The target, ADP-ribose pyrophosphatase from Actinomycetes: MTAHVVDEWGGGWTRLNSDVKFASGWFEVRRDETRRPDGSVGHYDHVLAPPAVTVLAVNDGREVAVTRQWIYTHEEPQWRLPAGRIDQRDHTPEAAARRELAEETGVVARRWTGLGAINCADSLSNHRDHAFLATGLTLGENDLEPGEADLEVHWFPAGQLVGMTLEGQLPHAGSTFAVLSAKVRGLL

The starting design, a 63-residue minibinder: MFDIFKQSLEEVKEKVDYFKEHYGEKYKDDPAMIYNFLKSLYYMAYDNPEAQKYLEKLMAKYQ

Here is the predicted structure of the unmutated complex.
Amino acid sequence: MTAHVVDEWGGGWTRLNSDVKFASGWFEVRRDETRRPDGSVGHYDHVLAPPAVTVLAVNDGREVAVTRQWIYTHEEPQWRLPAGRIDQRDHTPEAAARRELAEETGVVARRWTGLGAINCADSLSNHRDHAFLATGLTLGENDLEPGEADLEVHWFPAGQLVGMTLEGQLPHAGSTFAVLSAKVRGLL
Amino acid sequence: MFDIFKQSLEEVKEKVDYFKEHYGEKYKDDPAMIYNFLKSLYYMAYDNPEAQKYLEKLMAKYQ
């Protein structure tokens, strides 16, 4: 009996080995040895990261909850939608979205609509962002993590937010995707 | 070192059953949303081949 490494719908790629070069509670950096579509062997470095959620929370007045915080990796304050990673306690991406919205803003929503998912840094990482529309809002008390201590919540008219997004003022990929997806669908 | 990508098969099955029970009716006509849910579990179980194989069978129905 002859066993072959099966080239599935992997486009001719085969993972020969995977070596974890760095690991933390947030992500892993891996160096894989691969066979490429042309048959050559070489390394592929990539980041294995948990998926995330981004929440477009719209109140009855058609205002959107938008966060302002310092983004460490970009060394700047940014406008973003409430967002965070999915972890093992979350039964679904929507559960993570509900939790993140409440933690960052204190907002609870009665109606939730999925807006789809996006690969945020496609060739570098398997990280995906799952976007949700949240409506039927009630305000409550937030519960910020240490890295979010400077986080502020602002409410923007939806039309203003769309304009800000088109002008590049929401550079976070999940935020841009959520706003524009909802707008194109006629939901914002 | 954390093993953040080794969600057990039992945990995965529990989450699939939970999704069916609480969100099955809501998303019955939205195969993309069901696929995205399954794919989120797939990456949370990246280092568990048994769990990933289970999820691959389910995901194939929504491709």

The site spans target strands bearing R15, E28, R30, L48 and R128, loops bearing P50, P51, Q88, H91 and T92, and a helix bearing P93 and E94. It mixes charged groups with nonpolar patches. None of these binders has been made or tested, so every structure and binding outcome is a prediction.

## Design 1: positions 7 and 39

How would you sum up the effect of Q7K with K39G? Reduced binding is predicted, so the starting design stays.

Binder Q7 only grazes target Q88, while K39, in helix 2, lies against target R128. Glycine removes that side chain and may loosen the helix, but the variant cannot be placed reliably, so the cause is uncertain.

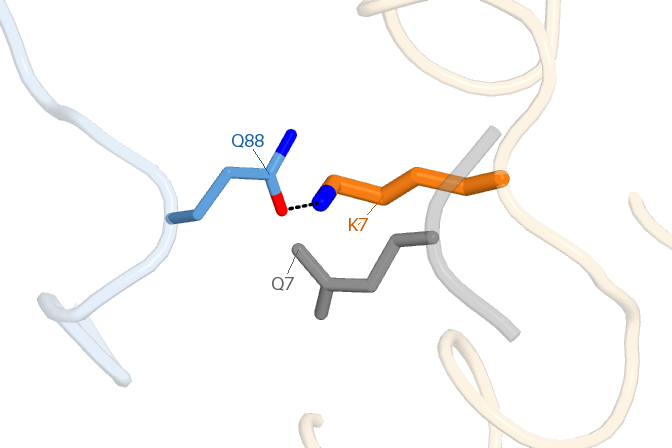
Q7K near target Q88, with the old side chain gray, the new one orange and target residues blue. Each close-up shows one of several predicted models, with close polar atoms joined by dashes; the text goes by what most predictions agree on, which may be fewer bonds.

## Design 2: positions 37 and 43

Should F37V with Y43Q raise or lower affinity? It is expected to raise it, and both mutations carry forward.

In helix 2, V37 rests on target P93, where phenylalanine met T92. Q43 trades tyrosine's packing on target N126 and R128 for a hydrogen bond to the N126 backbone. An amide may suit that loop better, though neither mutation is tested alone.

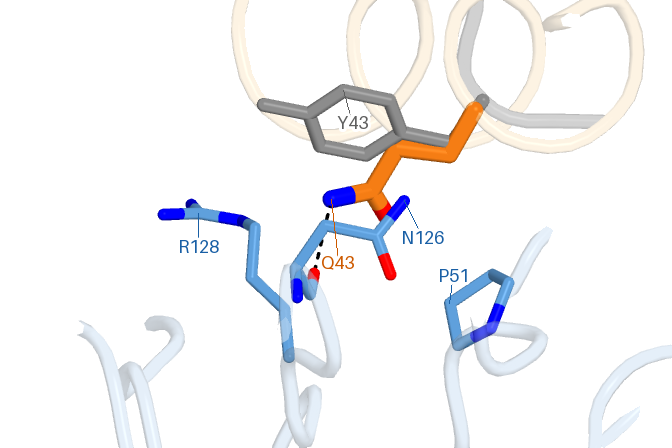
Y43Q beside target P51, N126 and R128.

## Design 3: positions 4, 40 and 44

Would I4L, S40V and M44Y make a stronger or weaker binder? Stronger, by prediction, and all three join the best design so far.

In helix 2, V40 packs against target P51 and I86, which serine only brushed. Y44 keeps methionine's contact with target P51, exchanges D87 for P50 and Q88, and hydrogen-bonds to the I86 backbone. Loop position 4 goes from touching target P50 to a backbone hydrogen bond with Q88, as binder D3 loses one. Better coverage of the nonpolar patch plausibly helps.

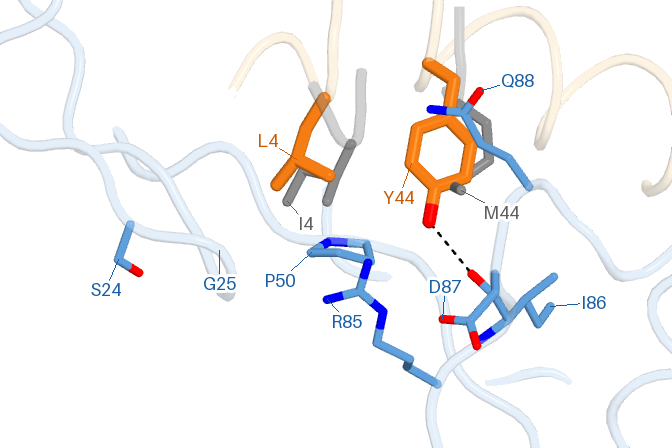
M44Y and I4L near target P50, I86 and Q88.

## Design 4: positions 15 and 46

Would K15Q with Y46F beat the best design so far? Probably not; it is predicted to fall far short.

Binder K15, in helix 1, hardly reaches target Q88. Loop residue Y46, however, packs extensively and hydrogen-bonds to target R15, D32 and H46. No dependable pose emerges, but the missing hydroxyl is the likelier cause.

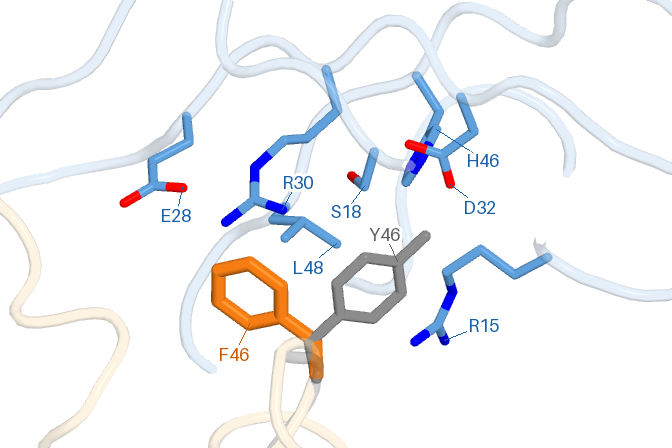
Y46F, overlaid on the earlier pose, near target R15, D32 and H46.

## Design 5: positions 4 and 35

Do L4I and Y35L favor binding or disfavor it? They disfavor it in the model and are dropped.

I4 retains the backbone bond to target Q88, while L35, in helix 2, loses tyrosine's faint touch on target W9 and R128. Binder V37 and K39 also lose packing, so the cost may be indirect.

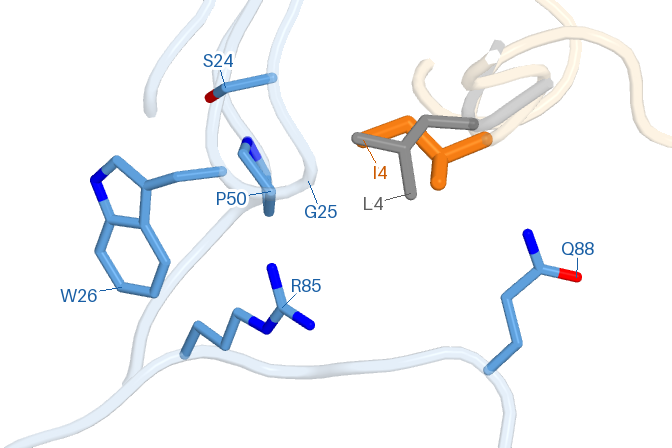
L4I near target G25, P50 and Q88.

## Design 6: positions 5 and 47

Would F5L with D47N be a step backward? Yes, predicted binding worsens greatly.

Both sit in binder loops. F5 covers target E28, L48 and A49, a surface leucine scarcely reaches. N47 replaces a salt bridge to target R30 with a neutral hydrogen bond. Either loss could matter.

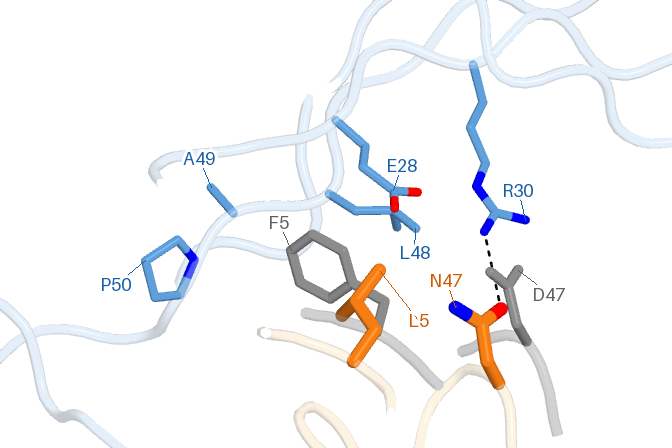
F5L and D47N beside target E28, R30 and L48.

## Design 7: positions 7 and 36

What do Q7L and N36H mean for binding? It is predicted to be about the same, and neither is kept.

Loop position 7 still just skims target Q88. In helix 2, H36 keeps the packing on target H130 but loses asparagine's hydrogen bond to R128, which may therefore be dispensable.

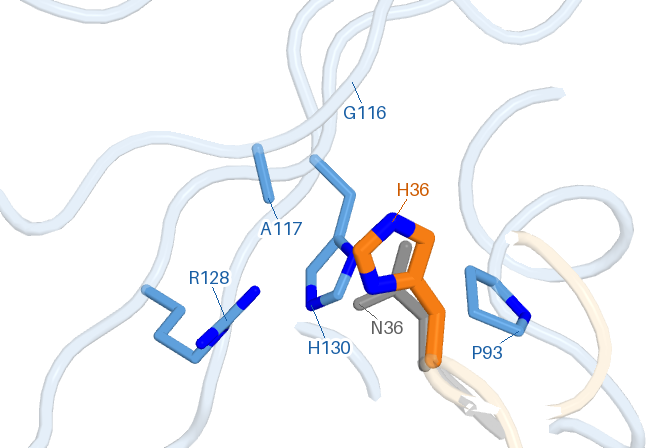
N36H beside target R128 and H130.

## Design 8: positions 4, 46 and 53

Should L4S, Y46K and K53E enhance affinity or reduce it? A large reduction is expected.

Binder L4 bonds to target Q88 through its backbone, and K53, in helix 3, has no lasting contact. With no reliable pose, suspicion falls on K46, which removes the ring and could bring positive charge near target R15 and R30.

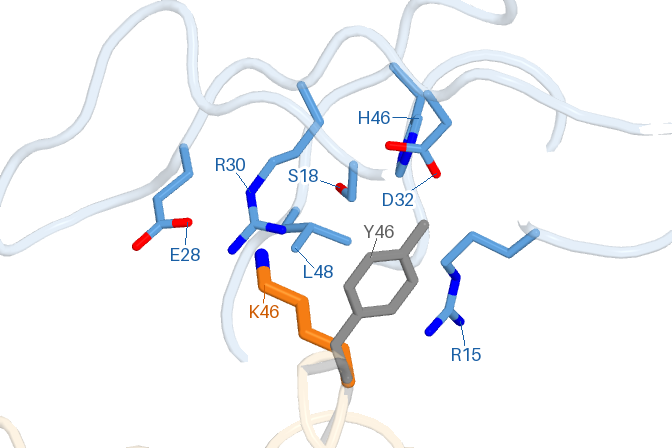
Y46K, overlaid on the earlier pose, near target R15, R30 and D32.

## Design 9: positions 18 and 19

With Y18T and F19M, would you call the binder stronger or weaker? Much weaker, as computed.

In helix 1, T18 still meets target H91, but M19 loses target T92, and binder Y23 slips off H91. Broad aromatic side chains may cover this target loop better.

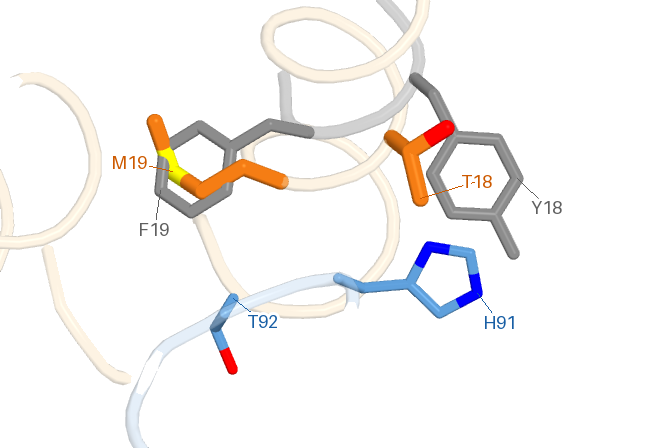
Y18T and F19M beside target H91 and T92.

## Design 10: positions 5 and 33

If built, would F5N with M33S outdo the best design so far? Probably not; its modelled binding is weaker.

N5 hydrogen-bonds to target E28 but gives up the ring's packing. S33, in helix 2, loses methionine's contact with target F132. The new polar bond apparently cannot repay the lost nonpolar contact.

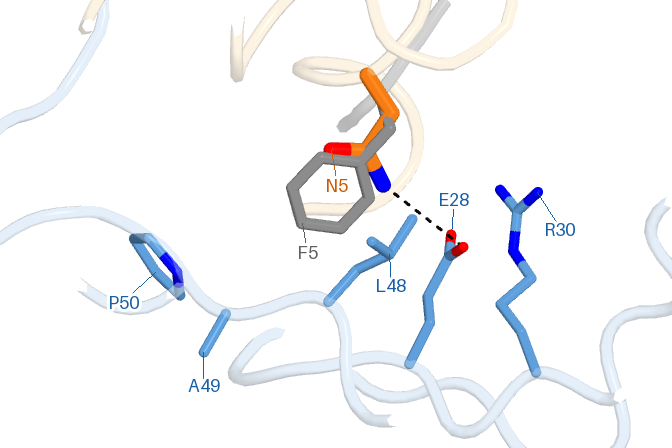
F5N near target E28, L48 and A49.

## Design 11: positions 7, 40 and 44

Do Q7E, V40I and Y44E help binding or hinder it? They are predicted to hinder it severely.

Binder Q7 is peripheral, but V40 and Y44 share the patch around target P51 and I86. Glutamate at 44 would put charge against prolines, and isoleucine might crowd the space. Without a trustworthy pose, both remain inferences.

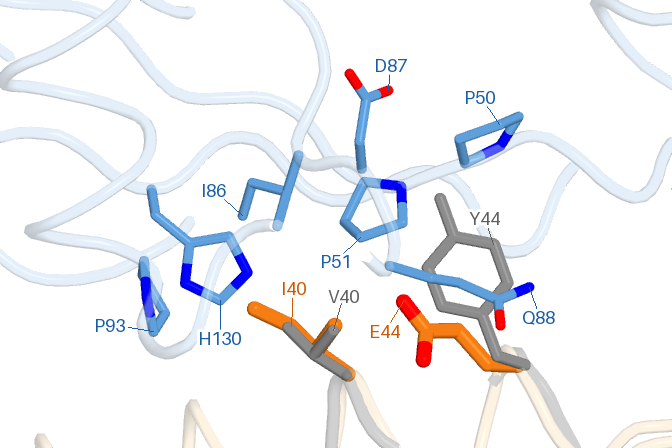
Y44E and V40I, overlaid on the earlier pose, near target P50, P51 and I86.

## Design 12: positions 5, 26 and 43

Would F5Y, K26G and Q43D set this binder back? Yes, computed binding drops sharply, and no convincing pose remains.

Glycine removes helix 1's salt bridge to target E94. Aspartate lacks the hydrogen-bond donor that glutamine can offer the target N126 backbone, and Y5 adds a hydroxyl near target E28 and L48. Any could contribute.

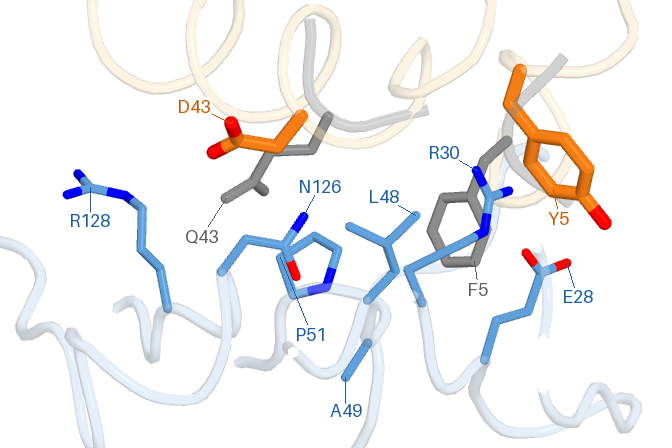
F5Y and Q43D, overlaid on the earlier pose, near target E28, L48 and N126.

## Design 13: positions 39 and 56

How would you summarise K39Y with E56R? Predicted binding is roughly unaltered, so neither carries forward.

Y39 lies against target R128 as lysine did, while R56, in helix 3, loosens glutamate's contact with target W9. Binder Q43 gains target P51, and N36 loses its bond to R128. These shifts may be minor, or may cancel.

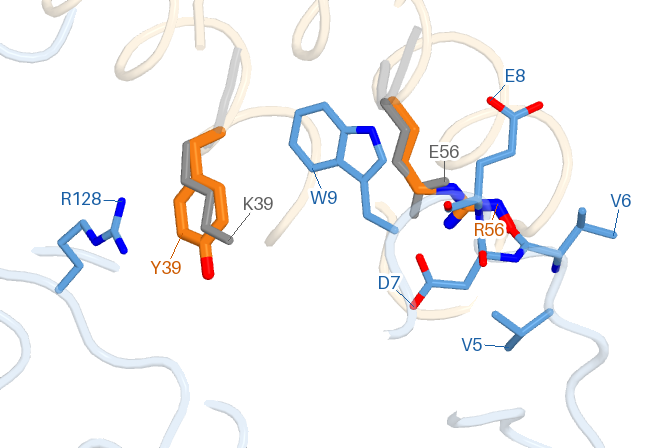
E56R and K39Y near target W9 and R128.

## Design 14: positions 5 and 40

Is F5L with V40F likely to increase or decrease affinity? It is expected to decrease it greatly.

No credible pose results. F40 may be too bulky for valine's place against target P51 and I86, but F5L, which removes the ring from target L48, also features in design 6's large loss.

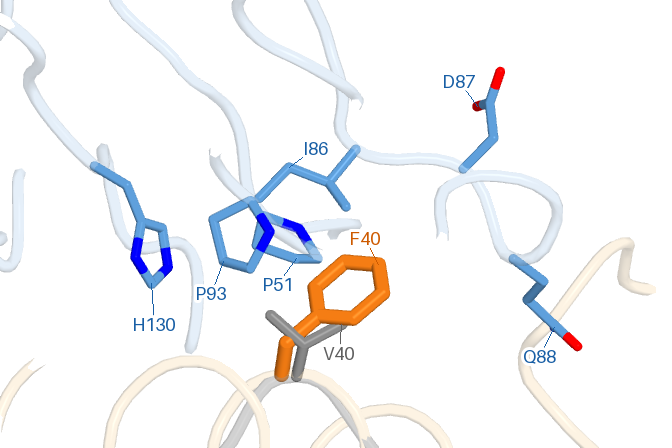
V40F, overlaid on the earlier pose, near target P51 and I86.

## Design 15: positions 19, 23 and 56

Would F19V, Y23W and E56A strengthen or weaken the binder? The prediction is far weaker binding.

Beforehand, binder F19 touches target T92, Y23 touches H91 and T92, and E56 touches W9. The variant's placement is uncertain, but as in design 9, disturbing helix 1's rings may be costly.

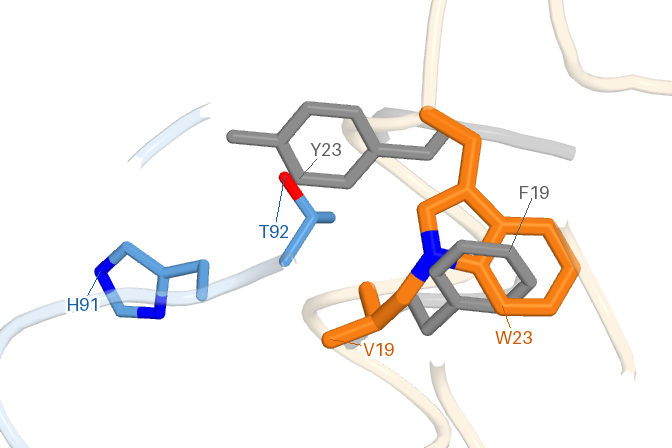
Y23W and F19V near target H91 and T92.

## Design 16: positions 43 and 46

Would Q43Y with Y46H surpass the best design so far? Probably not; it trails far behind in predicted binding.

Y43 packs against target P51 and R128 but forfeits the N126 backbone bond. Binder H46 still reaches target R15 and L48, yet loses R30, D32 and H46. The smaller ring seems unable to span tyrosine's network.

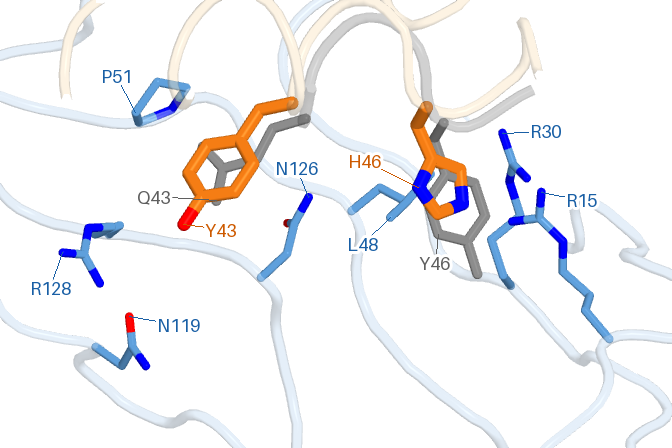
Y46H and Q43Y near target R15, L48, N126 and R128.

## Design 17: positions 7 and 37

Do Q7L and V37F favor binding or disfavor it? They favor it in the model, and both are kept.

L7, like glutamine, only grazes target Q88. F37 rests on target P93, whereas valine had shifted to T92. A ring against proline is a plausible gain, since Q7L also appears in the neutral design 7, though nothing isolates it. The reversal also suggests that design 2 may have owed more to Y43Q.

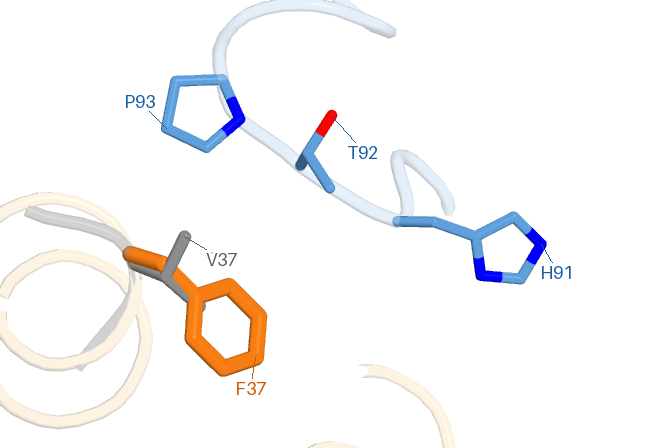
V37F beside target H91, T92 and P93.

## What the target wants

The best design overall is design 17: MFDLFKLSLEEVKEKVDYFKEHYGEKYKDDPAMIYNFLKVLYQYAYDNPEAQKYLEKLMAKYQ

It carries I4L, Q7L, S40V, Y43Q and M44Y, and is predicted to bind far better than the start.

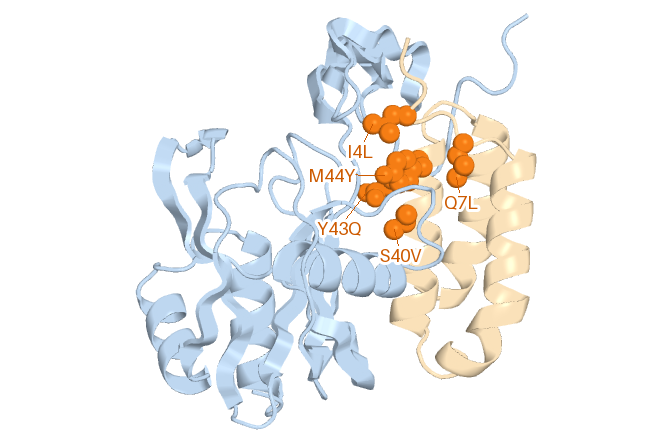
The final complex, with the target pale blue, the binder pale orange and side chains that differ from the start as orange spheres.

Because the mutations come in groups, each preference is an inference. In helix 2, the predictions favor compact, nonpolar V40 and aromatic Y44 around target P51 and I86, an amide at 43 for the N126 backbone, and phenylalanine at 37 against P93. In the binder's loops, they favor F5 on target L48, acidic D47 opposite R30, and Y46 with both ring and hydroxyl. In helix 1, they favor keeping Y18, F19 and Y23 along target H91 and T92, and basic K26 opposite E94.

Binder positions 7, 36 and 39 appear more tolerant. The predictions argue against glycine in the helices, extra bulk at 40, charge at 44 or 46, and replacing the rings at 5 and 19 with smaller side chains.